Engineer: The target is an SDR family NAD(P)-dependent oxidoreductase from Enterobacterales, possibly just one domain of it.

Target sequence: MILSAFSLEGKVAVVTGCDTGLGQGMALGLAQAGCDIVGINIVEPTETIEQVTALGRRFLSLTADLRKIDGIPELLDRAVAEFGHIDILVNNAGLIRR

Starting nanobody, numbered sequentially along the chain: QVQLVESGGGLVQAGGSLRLSCAASGRGFRLLALGWFRQAQGKEREFVATIVVGIGTTYYTNSVKGRFTISRDDATNTVYLQMNSLKPEDTAIYYCAAFVVVPIPGSSGFEAYFYWGQGTQVTVSS

Analyst: All structures and changes in binding here are computed predictions, not measurements.

Engineer: The first step is Y59W in the binder's CDR2. The tyrosine lies against target Q24, G25 and L28 and hydrogen-bonds to Q51. Is this a predicted upgrade or downgrade?

Analyst: A large downgrade. Tryptophan touches target G25 and hydrogen-bonds to Q24 but loses L28 and Q51, and binder I55 also leaves L28. The larger ring probably fits this helix face poorly.

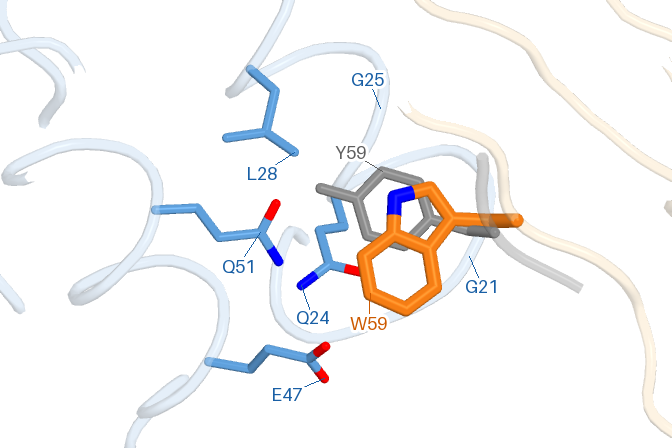
Y59W near target Q24, G25, L28 and Q51, with the old side chain gray, the new one orange and target residues blue. Here and below, any dashes link polar atoms that lie close in one sampled model; some don't hold up in repeat predictions, and the text doesn't count them.

Engineer: L32R changes a CDR1 leucine resting on target G29 and L30. Would it bind better or worse?

Analyst: Far worse, by prediction, with no reliable binding pose. This nonpolar stretch of helix likely offers a charge nothing to pair with.

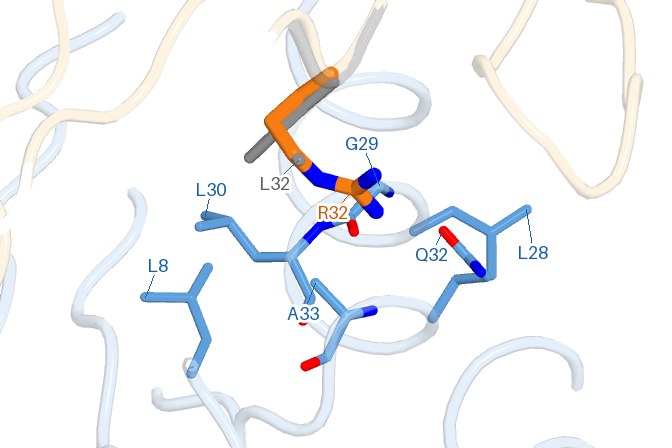
L32R, overlaid on the earlier pose, near target G29 and L30.

Engineer: In CDR1, A33 only grazes target G25. Tell me if A33Y compromises binding.

Analyst: Yes, severely, in the prediction, and no dependable complex emerges. A rigid aromatic ring may be too much for the space beside the helix.

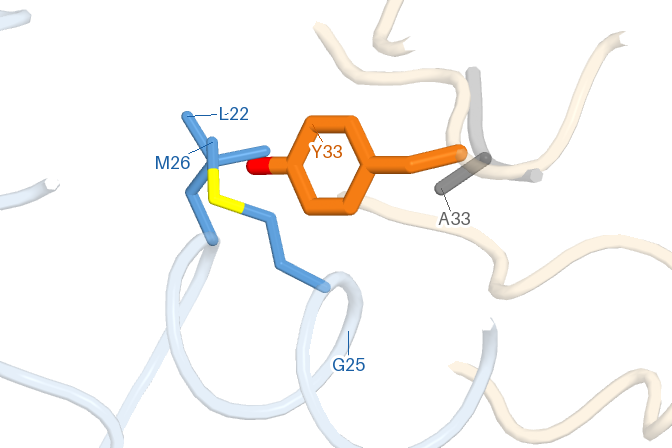
A33Y, overlaid on the earlier pose, near target L22, G25 and M26.

Engineer: F99 in CDR3 contacts target M26, L30 and V90. What is the net effect of F99Y?

Analyst: A large predicted loss. Tyrosine loses target L30, while binder L32 leaves target G29 and binder I55 leaves target L55. Burying a hydroxyl among hydrophobic side chains is probably costly.

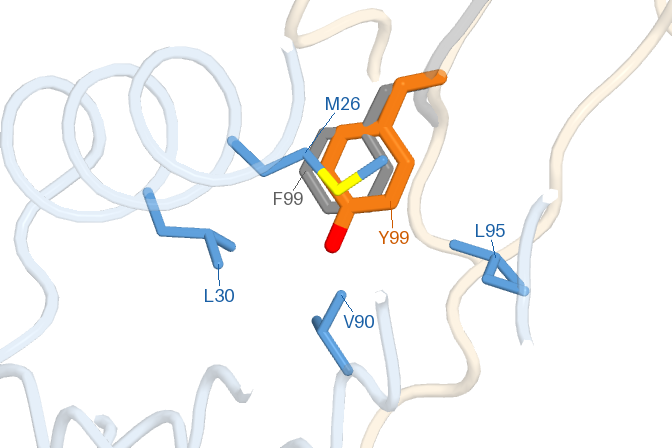
F99Y among target M26, L30, V90 and L95.

Engineer: P103 in CDR3 leans on target F6. What is the expected outcome of P103F?

Analyst: Probably diminished binding. The F6 contact survives, but binder F110 loses its backbone hydrogen bond with target D87. Proline may help hold the loop in shape.

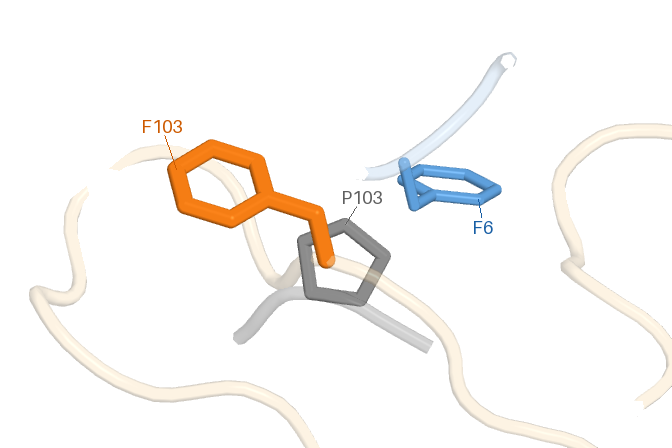
P103F beside target F6.

Engineer: Next come L32M, V52T, S108G and F110W together. Binder L32 touches target G29 and L30, V52 touches G25 and L28, and S108 skims K11 and D87. Binder F110 meets target L8, K11 and I88, besides bonding to D87. Is this bad news for binding?

Analyst: Yes, very bad news in the model, which finds no trustworthy pose. Several hydrophobic contacts change at once, so no single edit can be blamed.

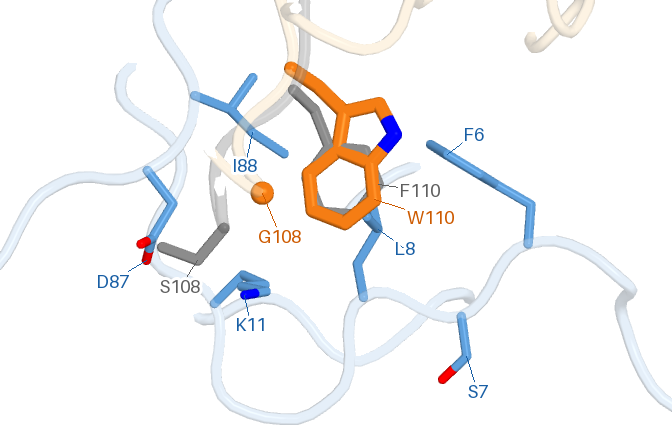
F110W and S108G near target L8, K11, D87 and I88.

Engineer: F114 in CDR3 covers target L22, M26 and L95. Is F114A an upgrade or a downgrade?

Analyst: A predicted upgrade, and the new running best. Alanine keeps only L95, but binder L32 gains target M26, F99 gains L22 and W116 gains I96. Meanwhile binder L32 loses target G29, and F99 loses target L30 and V90. The freed space may let neighbors resettle, though these trades don't clearly explain the gain.

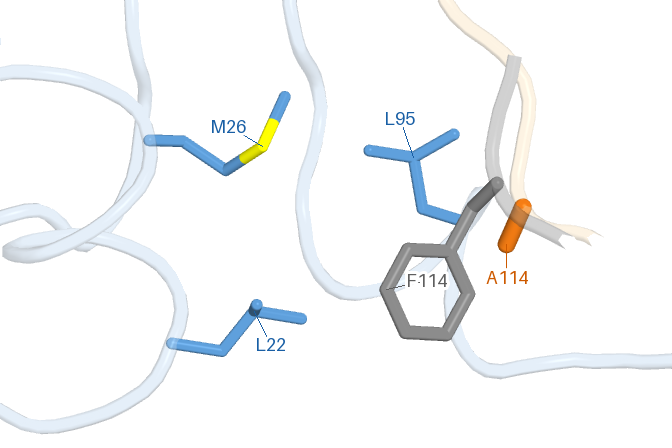
F114A near target L22, M26 and L95.

Engineer: Binder A33 now has no stable target contact. Would A33L bind better or worse than the running best?

Analyst: Better, as modelled, so it carries forward with F114A. Leucine reaches target L22, G25 and M26, probably filling a hydrophobic gap. It is smaller and more flexible than tyrosine, although tyrosine was tried with F114 still present.

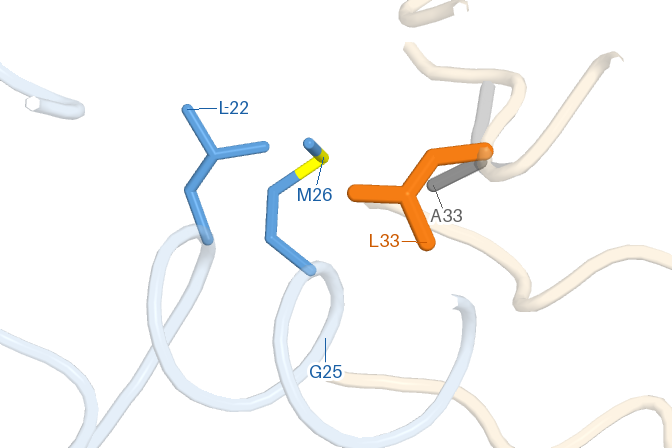
A33L facing target L22, G25 and M26.

Engineer: R30 in CDR1 lies against target F6 and A33. Does R30I compromise binding?

Analyst: No, predicted binding is intact but no better, so the running best stands. Isoleucine touches target F6 and L8, and binder S108 gains a backbone hydrogen bond to target K11. The charge seems dispensable.

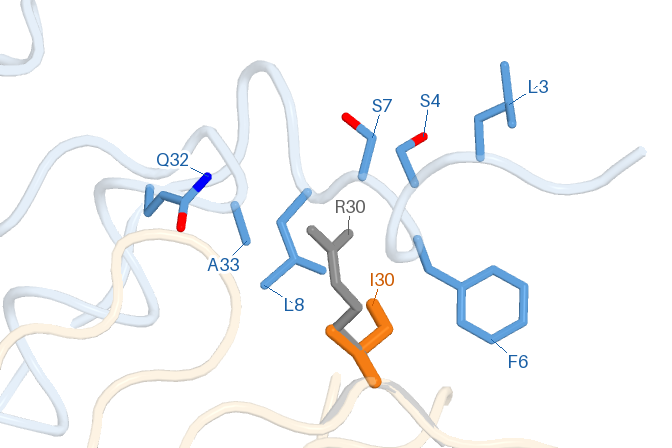
R30I near target F6, L8 and A33.

Engineer: Now R30L, I55N, T57I and Y113E. Binder R30 touches target F6 and A33, I55 touches L28 and Q32, T57 touches L28, and Y113 brushes L95. What is the net effect?

Analyst: A predicted loss. The leucine meets target S4, F6 and L8, the asparagine hydrogen-bonds to Q32, and the isoleucine keeps L28. The glutamate finds no steady partner, and binder positions 52 and 55 both leave target L28. Thinner hydrophobic cover may contribute, but no edit is isolated.

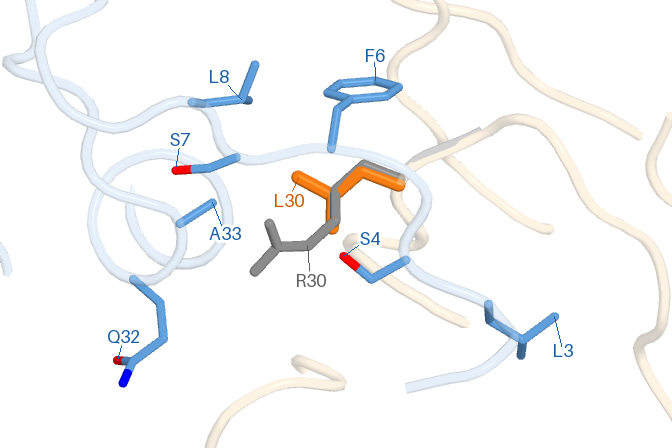
R30L near target S4, F6, L8 and A33.

Engineer: Binder L32 currently sits against target M26 and L30. What do you expect from L32G?

Analyst: Probably much weaker binding, with no convincing pose. Glycine removes the side chain and loosens the backbone. Together with the arginine result, this suggests the site needs hydrophobic bulk.

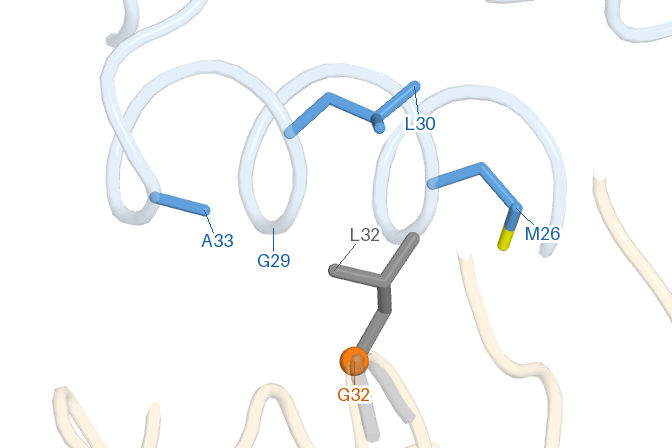
L32G, overlaid on the earlier pose, near target M26, G29 and L30.

Engineer: G26 in CDR1 hardly reaches target I2. Is G26R bad news?

Analyst: Neither good nor bad, by prediction, and it isn't kept. Arginine just skims target S4. Binder V53 and I55 gain backbone hydrogen bonds to target Q32, while binder R30 loses target F6. The position is probably too peripheral to matter much.

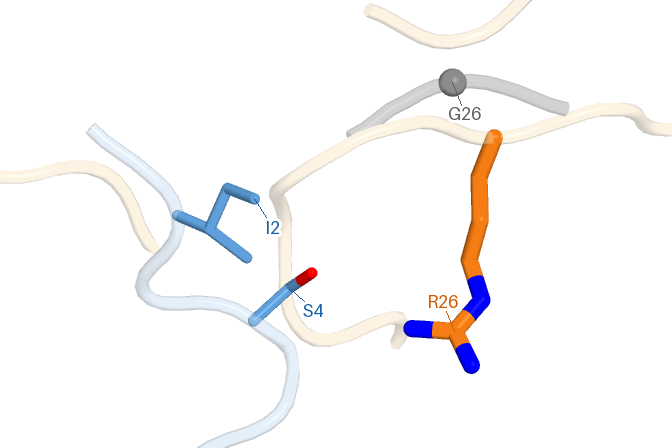
G26R near target I2 and S4.

Engineer: I55 in CDR2 touches target L28 and Q32. Is I55V an upgrade or a downgrade?

Analyst: Neither; a predicted sideways move, so isoleucine stays. Valine keeps those contacts, suggesting the extra carbon adds little.

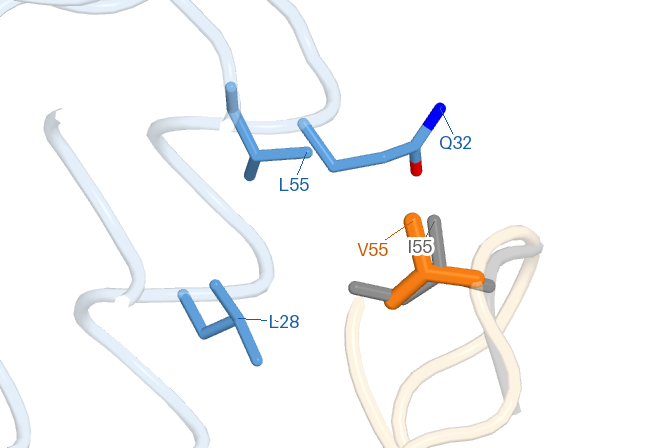
I55V near target L28, Q32 and L55.

Engineer: R30L, I55N and T57I return, now with V102R. The first three start from the same contacts as before, and binder V102 grazes target F6. Better or worse than the running best?

Analyst: About the same in the model, and nothing carries forward. The leucine and asparagine repeat their contacts, the isoleucine only brushes target Q51, and the arginine grazes F6. Binder L32 regains target G29. Either Y113E hurt the earlier combination or V102R compensates here; the results can't separate these explanations.

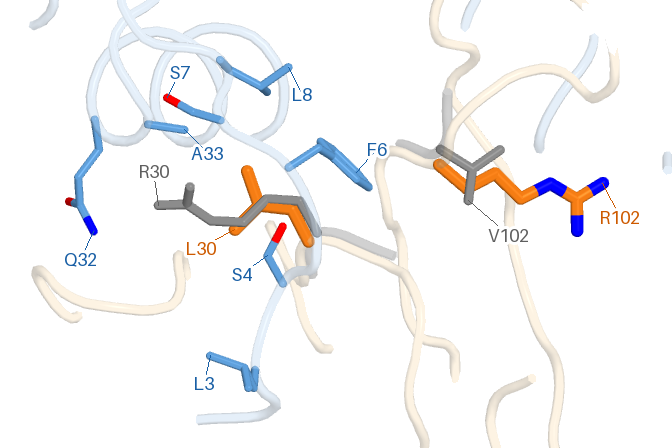
R30L and V102R near target S4, F6 and L8.

Engineer: Binder F110 contacts target F6, L8, K11 and I88 and shares a backbone hydrogen bond with D87. Does F110Y compromise binding?

Analyst: No, predicted binding is unchanged, as are the contacts, and the running best stays. Unlike at binder position 99, a hydroxyl is tolerated, perhaps because it can reach solvent.

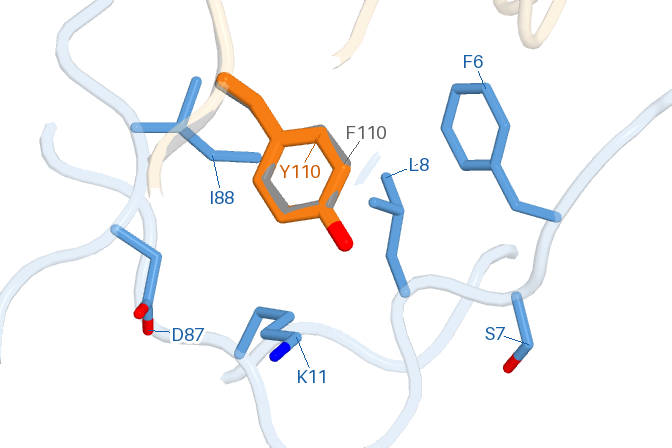
F110Y among target F6, L8, K11, D87 and I88.

Engineer: Take R30I, V52I, F110L and A114F together. Binder R30 touches target F6 and A33, V52 touches G25 and L28, F110 has the contacts just described, and A114 touches L95. What is the net effect?

Analyst: A predicted gain, and all four enter the running best. Binder I30 meets target F6 and L8, I52 keeps G25 and L28, and the restored F114 covers L22 and M26. Binder L110 holds target F6, K11 and I88 but gives up L8 and the D87 bond.

Elsewhere, binder E44 forms a salt bridge with target R98, binder I55 trades L28 for a backbone hydrogen bond to Q32, binder L32 trades M26 for G29, and binder F37 loses I96. The hydrophobic side chains may fit better as a set, but none earns the credit alone. Alanine's earlier advantage at binder position 114 may depend on its neighbors.

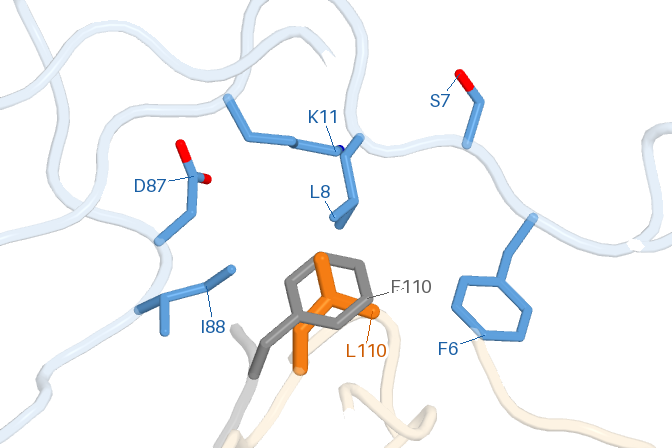
F110L among target F6, L8, K11, D87 and I88.

Engineer: Binder Y59 now lies along target G21, Q24 and G25 and hydrogen-bonds to Q24. What is the expected outcome of Y59G?

Analyst: Probably diminished binding. Glycine makes no lasting contact, binder T50 leaves target L22, and binder I55 loses its bond to target Q32. Tyrosine seems well sized to lie over the helix's glycines, since both enlarging and removing it cost predicted binding.

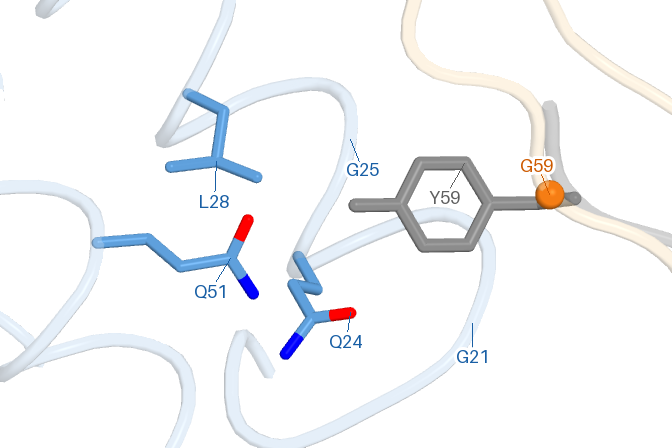
Y59G near target G21, Q24 and G25.

Engineer: Consider G28Y, F29N, G54E and I55M. Binder G28 brushes target F6, F29 brushes I2 and F6, and G54 brushes Q32, which I55 touches and bonds to through the backbone. Is this bad news?

Analyst: Yes, predicted binding falls. The tyrosine finds no steady partner, the asparagine meets target F6, and the glutamate meets Q32. The methionine touches target Q32 and L55 without the backbone bond. Binder F47 gains target G21 and Y59 switches its bond from Q24 to Q51, while binder I52 loses target G25 and P103 loses F6. Replacing glycines may strain the loops, but the cause isn't isolated.

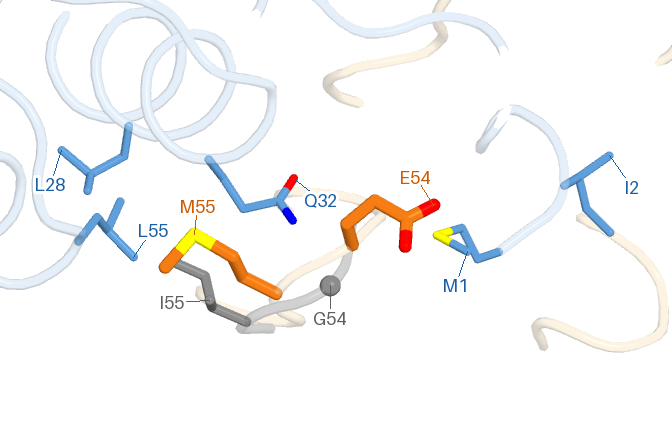
I55M and G54E near target L28, Q32 and L55.

Engineer: Which design is best overall?

Analyst: The one carrying R30I, A33L, V52I and F110L, with F114 restored. It is predicted to bind far better than the start, with a confidently modelled interface.

Its sequence is: QVQLVESGGGLVQAGGSLRLSCAASGRGFILLLLGWFRQAQGKEREFVATIIVGIGTTYYTNSVKGRFTISRDDATNTVYLQMNSLKPEDTAIYYCAAFVVVPIPGSSGLEAYFYWGQGTQVTVSS

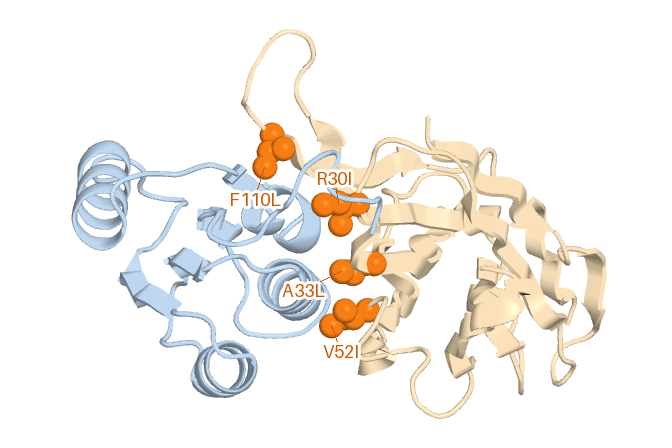
The whole final complex, with the target pale blue, the binder pale orange and side chains that differ from the start as orange spheres.

Engineer: What does this target want from a binder?

Analyst: The predictions favor hydrophobic cover along the target helix from L22 to L30: leucines at binder positions 32 and 33, phenylalanine at 99 and tyrosine at 59, supported by F37, F47 and I52. Binder position 114 can be alanine or phenylalanine, apparently depending on its surroundings.

The target patch of F6, L8 and I88 suits nonpolar partners, here binder I30, V101, P103 and L110, with some latitude at 30 and 110. Polar links to target Q24, Q32 and R98 accompany this packing, though their individual worth is untested.

The predictions argue against arginine or glycine at binder position 32, tyrosine at 33 or 99, tryptophan or glycine at 59, and phenylalanine in place of proline at 103.